# Nanobody replacements against a Chryseobacterium immunity protein

Target, immunity protein 22 of a Chryseobacterium polymorphic toxin system: MIFHSKRKFKLWAYTVSHNSLLLRSYLQFPDEEGYSNETSYNIDMEFLFVEYIEVKSALDSISISIMEKEELSVDLKEKFDSFRGKIFEILSGKKKYYIIADSLIIGRNKWVREDRVFNHDLNLHHDEILVSIPH

Starting nanobody: EVQLVESGGGLVQPGRSLTLSCAASGFTFSSAYMGWYRQAPGKQRELVAAIYKKYANYADSVKGRFTISRDNAKNSIYLQMNSLRPEDTALYYCARIGFNDPGNKLNYWGQGTQVTVSS

Computed backbone of the complex, before any changes:
Amino acid sequence: MIFHSKRKFKLWAYTVSHNSLLLRSYLQFPDEEGYSNETSYNIDMEFLFVEYIEVKSALDSISISIMEKEELSVDLKEKFDSFRGKIFEILSGKKKYYIIADSLIIGRNKWVREDRVFNHDLNLHHDEILVSIPH
Amino acid sequence: EVQLVESGGGLVQPGRSLTLSCAASGFTFSSAYMGWYRQAPGKQRELVAAIYKKYANYADSVKGRFTISRDNAKNSIYLQMNSLRPEDTALYYCARIGFNDPGNKLNYWGQGTQVTVSS
Repeated sequence: MIFHSKRKFKLWAYTVSHNSLLLRSYLQFPDEEGYSNETSYNIDMEFLFVEYIEVKSALDSISISIMEKEELSVDLKEKFDSFRGKIFEILSGKKKYYIIADSLIIGRNKWVREDRVFNHDLNLHHDEILVSIPH
Repeated sequence: EVQLVESGGGLVQPGRSLTLSCAASGFTFSSAYMGWYRQAPGKQRELVAAIYKKYANYADSVKGRFTISRDNAKNSIYLQMNSLRPEDTALYYCARIGFNDPGNKLNYWGQGTQVTVSS
């Protein structure tokens, strides 16, 4: 497991130019119920060079692992045999989801309307990098 | 109970090498995301290197000089530090990382081992 969070994540953005996918847990504003310093920031999961997407549009409480092909069931080995990227397994509740991509960055930020995927703003920098899985 | 015990710190001259070790217990080590952090006086704790299975990543300031490795049989991670510089002087922490939850305990930390690089 490379990352775990009890926060809710939503499928937020996808762009074809670099096959980039964003899953975001959006920040709370101070006037919202349950607001705290721990909810005052976004958590963004940015996958690059995505080859395969199998997720719900919204995920509660997630755990992410990178699966080696030897760890996969026979059915998943066959299903994913043609892909080159890393196999990210996302456990949410009792169900498993999959994204196949070359890299993953998980970061925190306070952007209200911006992101690095849909907005394509190359000058945006996360306040903190939580996970970095390079090519 | 999670326990992380660092060793291998010391006083070294610039340009020399040092190896840090961390022995881990109380969790399934082979599937854990492990890392080395450091904290210099008056600065925030920063990630130096992290390892998950065969995947490793490094802070830009240490790329090419430091190498993280793991030995699942010994429940240990290591940090090989080459070409040490005075700015590498810090308290180095072993960590079990990757937990970021509001209101929950997140990372587990060792007590740290001091590395001092001085001419």

The site joins the target's N-terminal segment (M1 to H4), a patch around target I66, E68, E71 and K86, and the target's C-terminal end. The binder's CDR1 and CDR3 loops meet the N-terminal segment, while CDR2 reaches all three.

The effect of each replacement is inferred by computation, so neither structures nor outcomes are measured. Each round modifies the baseline, the best design so far. Numbering is sequential along each chain, and residues belong to the binder unless marked as the target's.

## Round 1: A32L/D101E

Is A32L/D101E predicted to give the target a stronger partner than the baseline?

Prediction: No, a roughly equivalent one, so the baseline stays. Alanine and leucine at 32 both only graze target M1. The longer E101 turns a glancing contact into packing and a salt bridge with target K6, without evident net benefit.

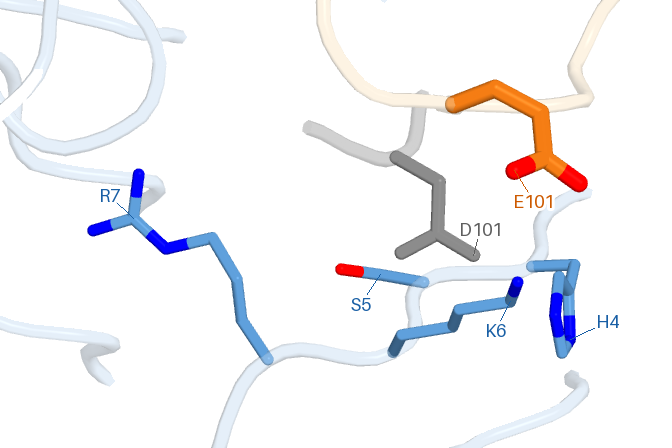
D101E near target H4, S5, K6 and R7, with the old side chain gray, the new orange and target residues blue. Dashes in these pictures mark polar contacts in a single prediction; the text counts only contacts that most of the models share.

## Round 2: Y55F/F99Y

Does the Y55F/F99Y variant lose predicted affinity?

Prediction: Yes, affinity is lost. Y55 rests against target I66 and K86, and F99 against target M1 and H4. One ring loses a hydroxyl and the other gains one, but the variant cannot be placed reliably, leaving the cause open.

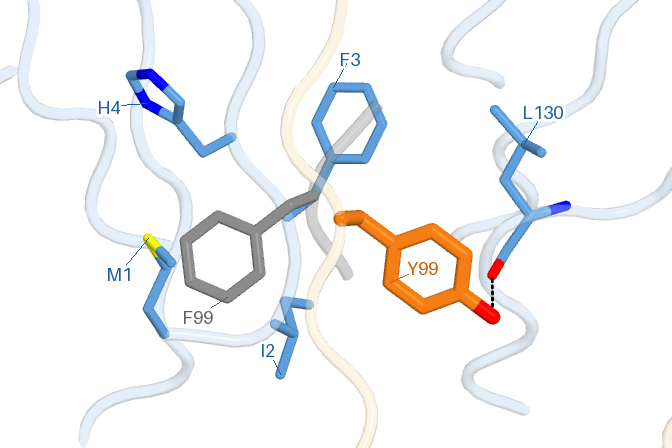
F99Y beside target M1 to H4 and L130.

## Round 3: K53Q/F99I

Should I expect K53Q/F99I to leave binding intact, or change it?

Prediction: Change it, for the worse. K53 hydrogen-bonds to the target's I66 backbone and pairs with target E71. The new pose is uncertain, but losing that charge or the F99 ring could be responsible.

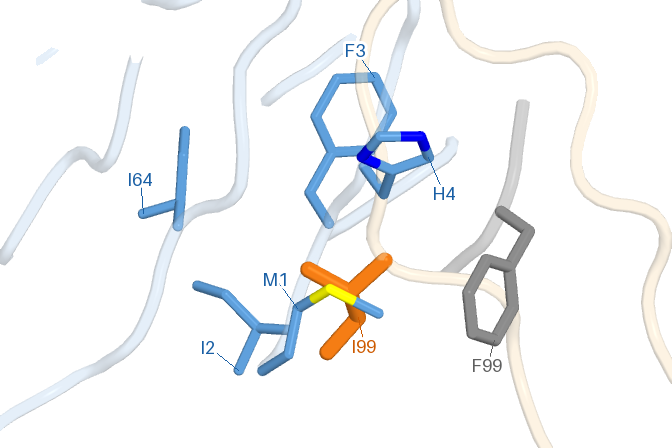
F99I laid onto the earlier pose, with target M1 to H4 and I64.

## Round 4: K53N/A56V

Does K53N/A56V make a stronger modelled partner?

Prediction: No, a weaker one. A56 only brushes target P134, whereas short, neutral asparagine cannot reproduce K53's salt bridge. That makes K53N the likelier cause, though no dependable pose confirms it.

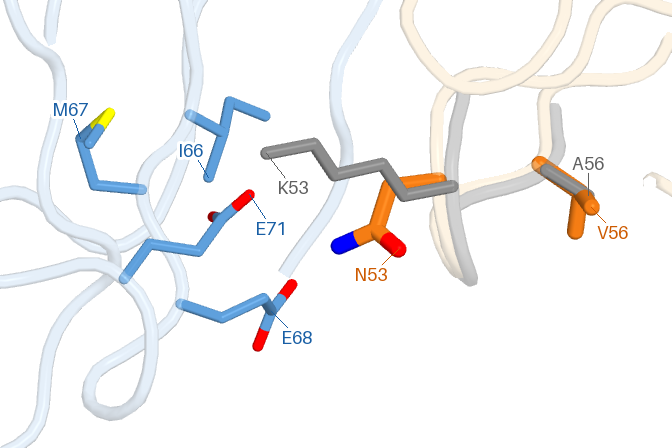
K53N/A56V laid onto the earlier pose, with target I66, M67, E68 and E71.

## Round 5: Y33I/G98N

Is Y33I/G98N expected to cost affinity?

Prediction: Yes, affinity falls. Y33 lies against target I2, and G98 shares a backbone hydrogen bond with target H4. Removing the ring or restricting the flexible backbone might disturb these contacts, but the variant's placement is unresolved.

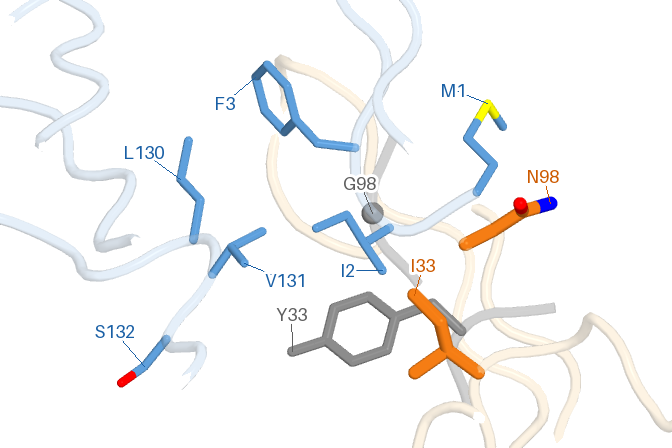
Y33I/G98N with target M1 to F3 and L130 to S132.

## Round 6: Y55D/F99I

Should I expect binding to hold with Y55D/F99I, or change?

Prediction: It changes for the worse. Two packing rings disappear, and aspartate may suit the hydrophobic target I66 and acidic target E68 poorly. Without a trustworthy pose, this remains an inference.

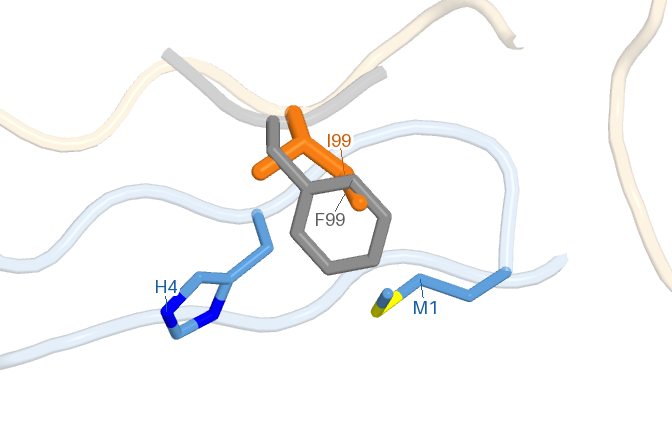
F99I beside target M1 and H4.

## Round 7: N57Q/G98A

Does N57Q/G98A offer the target a stronger predicted partner?

Prediction: No, a weaker one. Each side chain grows by one carbon, where the baseline touches target P134 and bonds to the target's H4 backbone. No clear arrangement emerges to show which matters.

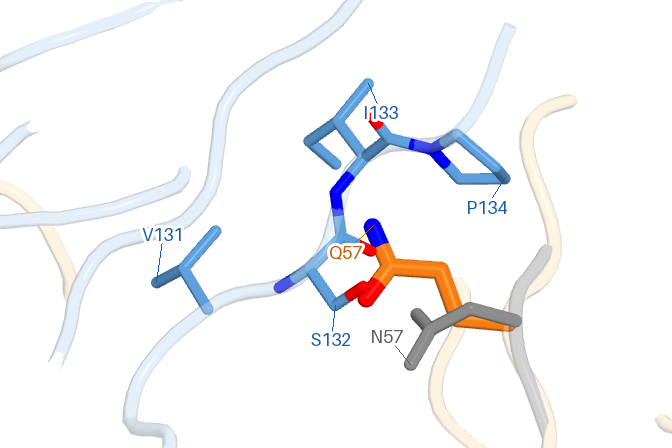
N57Q laid onto the earlier pose, with target V131 to P134.

## Round 8: Y33W/Y55F

Does the Y33W/Y55F variant lose computed affinity?

Prediction: Yes, it does. The tyrosines cover target I2, I66 and K86, and their successors' contacts are uncertain. Both are still aromatic, suggesting that ring shape at 33 or the hydroxyl at 55 matters.

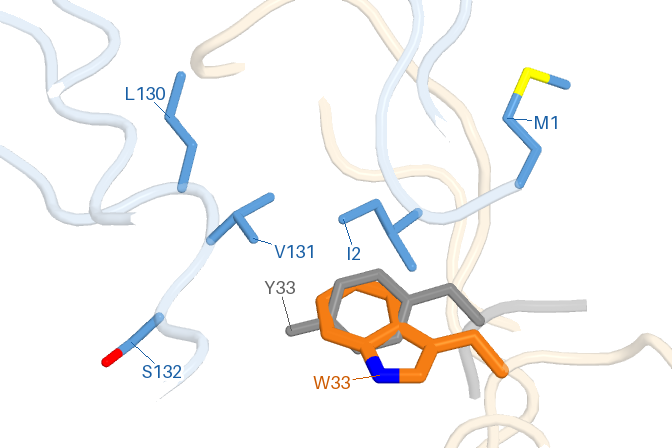
Y33W with target M1, I2 and L130 to S132.

## Round 9: N100D/L106K

Should I expect N100D/L106K to preserve binding, or alter it?

Prediction: Alter it, greatly for the better, and this becomes the baseline. The pose shifts, bringing Y55 against target I133. N100's packing with target F3 and backbone bond to target H4 disappear, and D100 sits near the like-charged target E38. Position 106 makes no lasting target contact before or after. These contacts do not explain so large a gain.

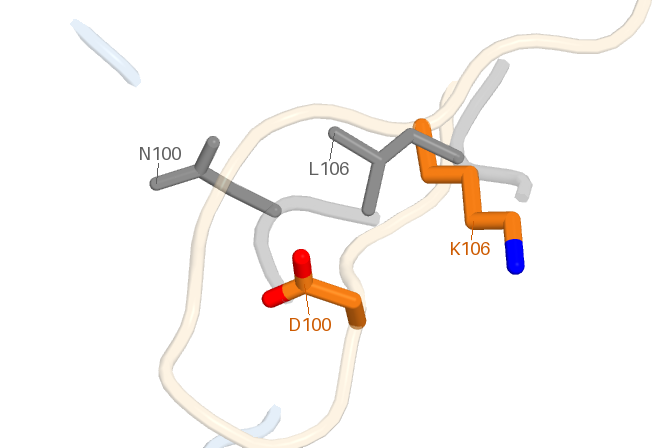
N100D/L106K, with the old binder laid onto the new pose and no target residue close enough to draw.

## Round 10: Y33V/K105I

Is Y33V/K105I predicted to make a stronger partner than the baseline?

Prediction: No, a far weaker one. Positions 33 and 105 still meet target I2 and L130, but Y55 leaves target I133 and N57 leaves target S132. The replacements may loosen CDR2's fit along the target's C-terminal strand.

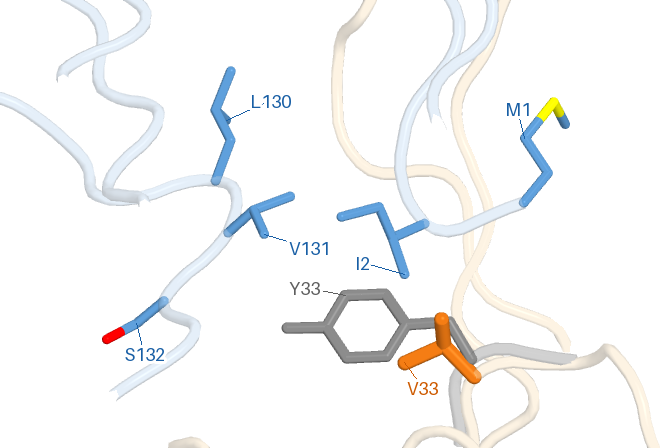
Y33V with target M1, I2 and L130 to S132.

## Round 11: Y33W/N104I

Does Y33W/N104I lower the modelled affinity?

Prediction: Yes, sharply. N104 hydrogen-bonds to target Y41 and R108, which an isoleucine side chain cannot do, and tryptophan adds bulk where Y33 meets target I2. Either could contribute, and the resulting pose is unreliable.

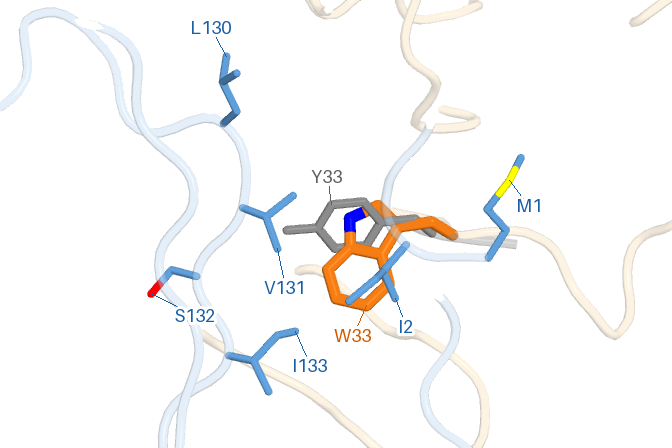
Y33W with target M1, I2 and L130 to I133.

## Round 12: P102N/N104D

Should I expect P102N/N104D to leave binding intact, or change it?

Prediction: Change it, for the better, and both replacements carry forward. D104 keeps the hydrogen bond to target Y41 and turns the one with target R108 into a salt bridge. N102 stays against target E38 but loses proline's backbone bond to target S5, while Y55 leaves target I133. The charge pair is a plausible cause, though it is not isolated.

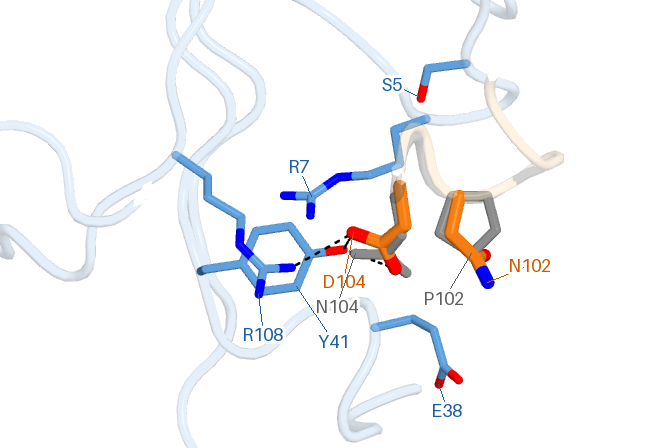
P102N/N104D among target S5, R7, E38, Y41 and R108.

## Round 13: Y33L/Y52N

Does Y33L/Y52N yield a stronger computed partner?

Prediction: No, a much weaker one. Both tyrosines contact target I2, and Y52 also covers target M1 and I66 and bonds to the target's M1 backbone. Smaller side chains probably cover this hydrophobic patch poorly, although their placement is unclear.

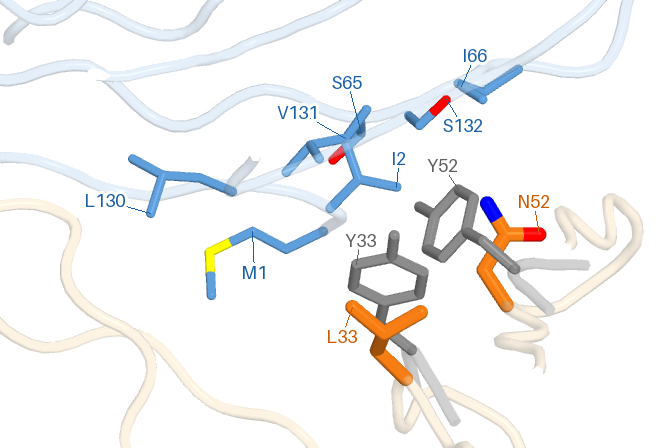
Y33L/Y52N with target M1, I2, S65, I66 and L130 to S132.

## Round 14: Y33V/Y55N

Does the Y33V/Y55N variant lose predicted affinity?

Prediction: Yes, a great deal. Y55 spans target I66, E68 and K86, hydrogen-bonding to the glutamate, while N55 retains only target K86. V33 still meets target I2 and K54 gains packing with target E68. N57 again loses target S132, as in the other Y33V variant.

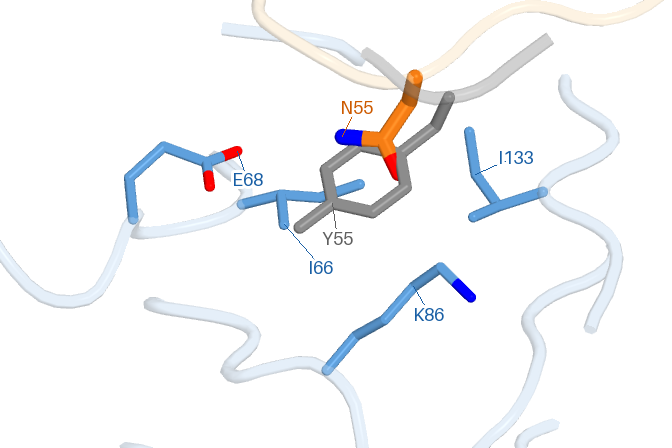
Y55N with target I66, E68, K86 and I133.

## Round 15: Y33F/K105V

Should I expect binding to stay the same with Y33F/K105V, or shift?

Prediction: It shifts, much for the worse. F33 keeps target I2, but the shorter V105 scarcely reaches target L130. K54 and Y55 lose their hold on target E68, though K53 now leans against it. The missing hydroxyl cannot be singled out.

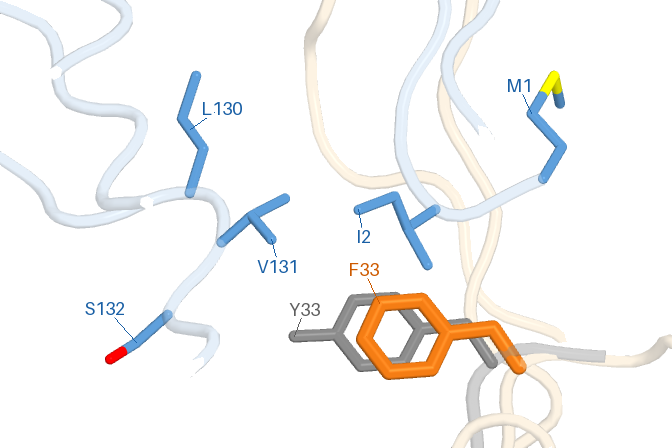
Y33F with target M1, I2 and L130 to S132.

## Round 16: S31F/Y52E

Is S31F/Y52E expected to give the target a stronger partner?

Prediction: No, a far weaker one. S31 and Y52 both bond to the target's M1 backbone, and no convincing pose emerges without them. A charge facing target M1, I2 and I66 is probably costly, and bulk at 31 may be too.

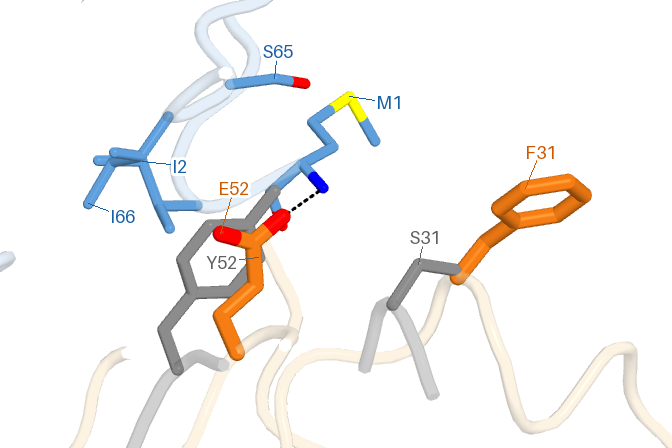
S31F/Y52E with target M1, I2, S65 and I66.

## Round 17: S31T/G98D

Does the S31T/G98D variant lose modelled affinity?

Prediction: No, it gains affinity and becomes the baseline. G98 by now lacks a stable contact, whereas D98 hydrogen-bonds to target H4. F99 and N102 add backbone bonds to target H4 and S5 respectively, and N102 meets target R7. T31 and Y52 lose the bonds to target M1, so better CDR3 anchoring may outweigh those losses.

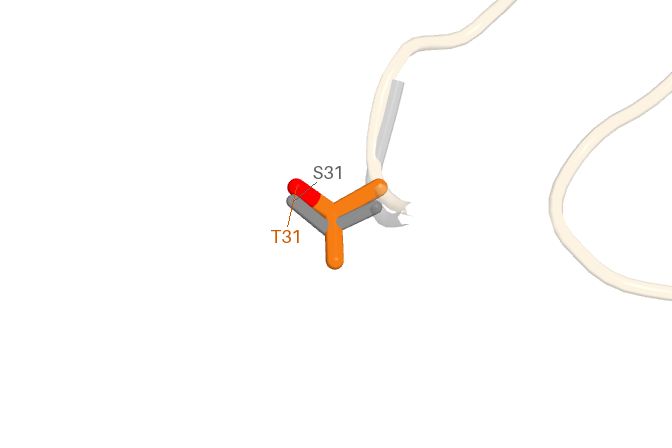
S31T, with no target residue close enough to draw.

## Round 18: Y33M/K54W

Should I expect Y33M/K54W to leave binding intact, or change it?

Prediction: Change it, greatly for the worse. M33 keeps contact with target I2 and V131, but tryptophan forfeits K54's salt bridge to target E68, a plausible cost. Y52 regains its bond to target M1, while N102 loses target R7 and its bonds to target S5 and E38.

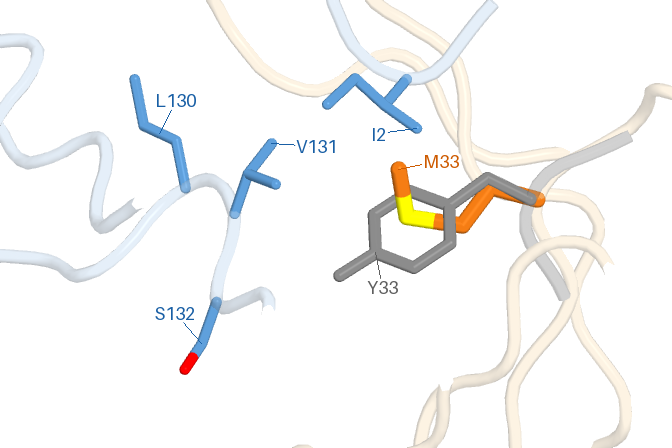
Y33M with target I2 and L130 to S132.

## What this target wants

The best design carries S31T/G98D/N100D/P102N/N104D/L106K and is predicted to bind far better than the start, with a confidently modelled interface.

Final sequence: EVQLVESGGGLVQPGRSLTLSCAASGFTFSTAYMGWYRQAPGKQRELVAAIYKKYANYADSVKGRFTISRDNAKNSIYLQMNSLRPEDTALYYCARIDFDDNGDKKNYWGQGTQVTVSS

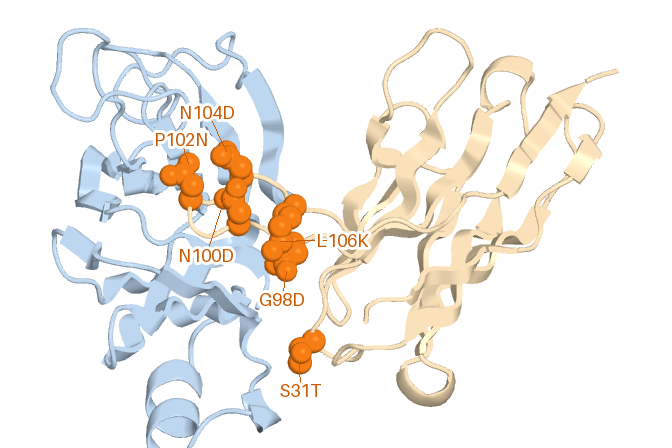
The final complex, target pale blue and binder pale orange, with side chains that differ from the start as orange spheres.

The predictions favor tyrosines at 33, 52 and 55 over the hydrophobic surface of target M1, I2, I66, V131 and I133. Beside them, lysines at 53 and 54 pair with target E71 and E68, and N57 fits against target S132 and P134.

In CDR3, they favor phenylalanine at 99 against target F3, L130 and V131, and a long lysine at 105 along target L130. Acidic and polar residues do the rest: D98 meets target H4, an acid at 101 meets target K6, N102 spans target S5, R7, E38 and Y41, and D104 pairs with target R108. N100D/L106K is favored for unclear reasons.

Because replacements come in pairs, individual preferences remain inferences. The predictions argue against replacing the three tyrosines or F99, even conservatively, neutralizing the CDR2 lysines, or putting branched hydrophobic residues at 104 and 105.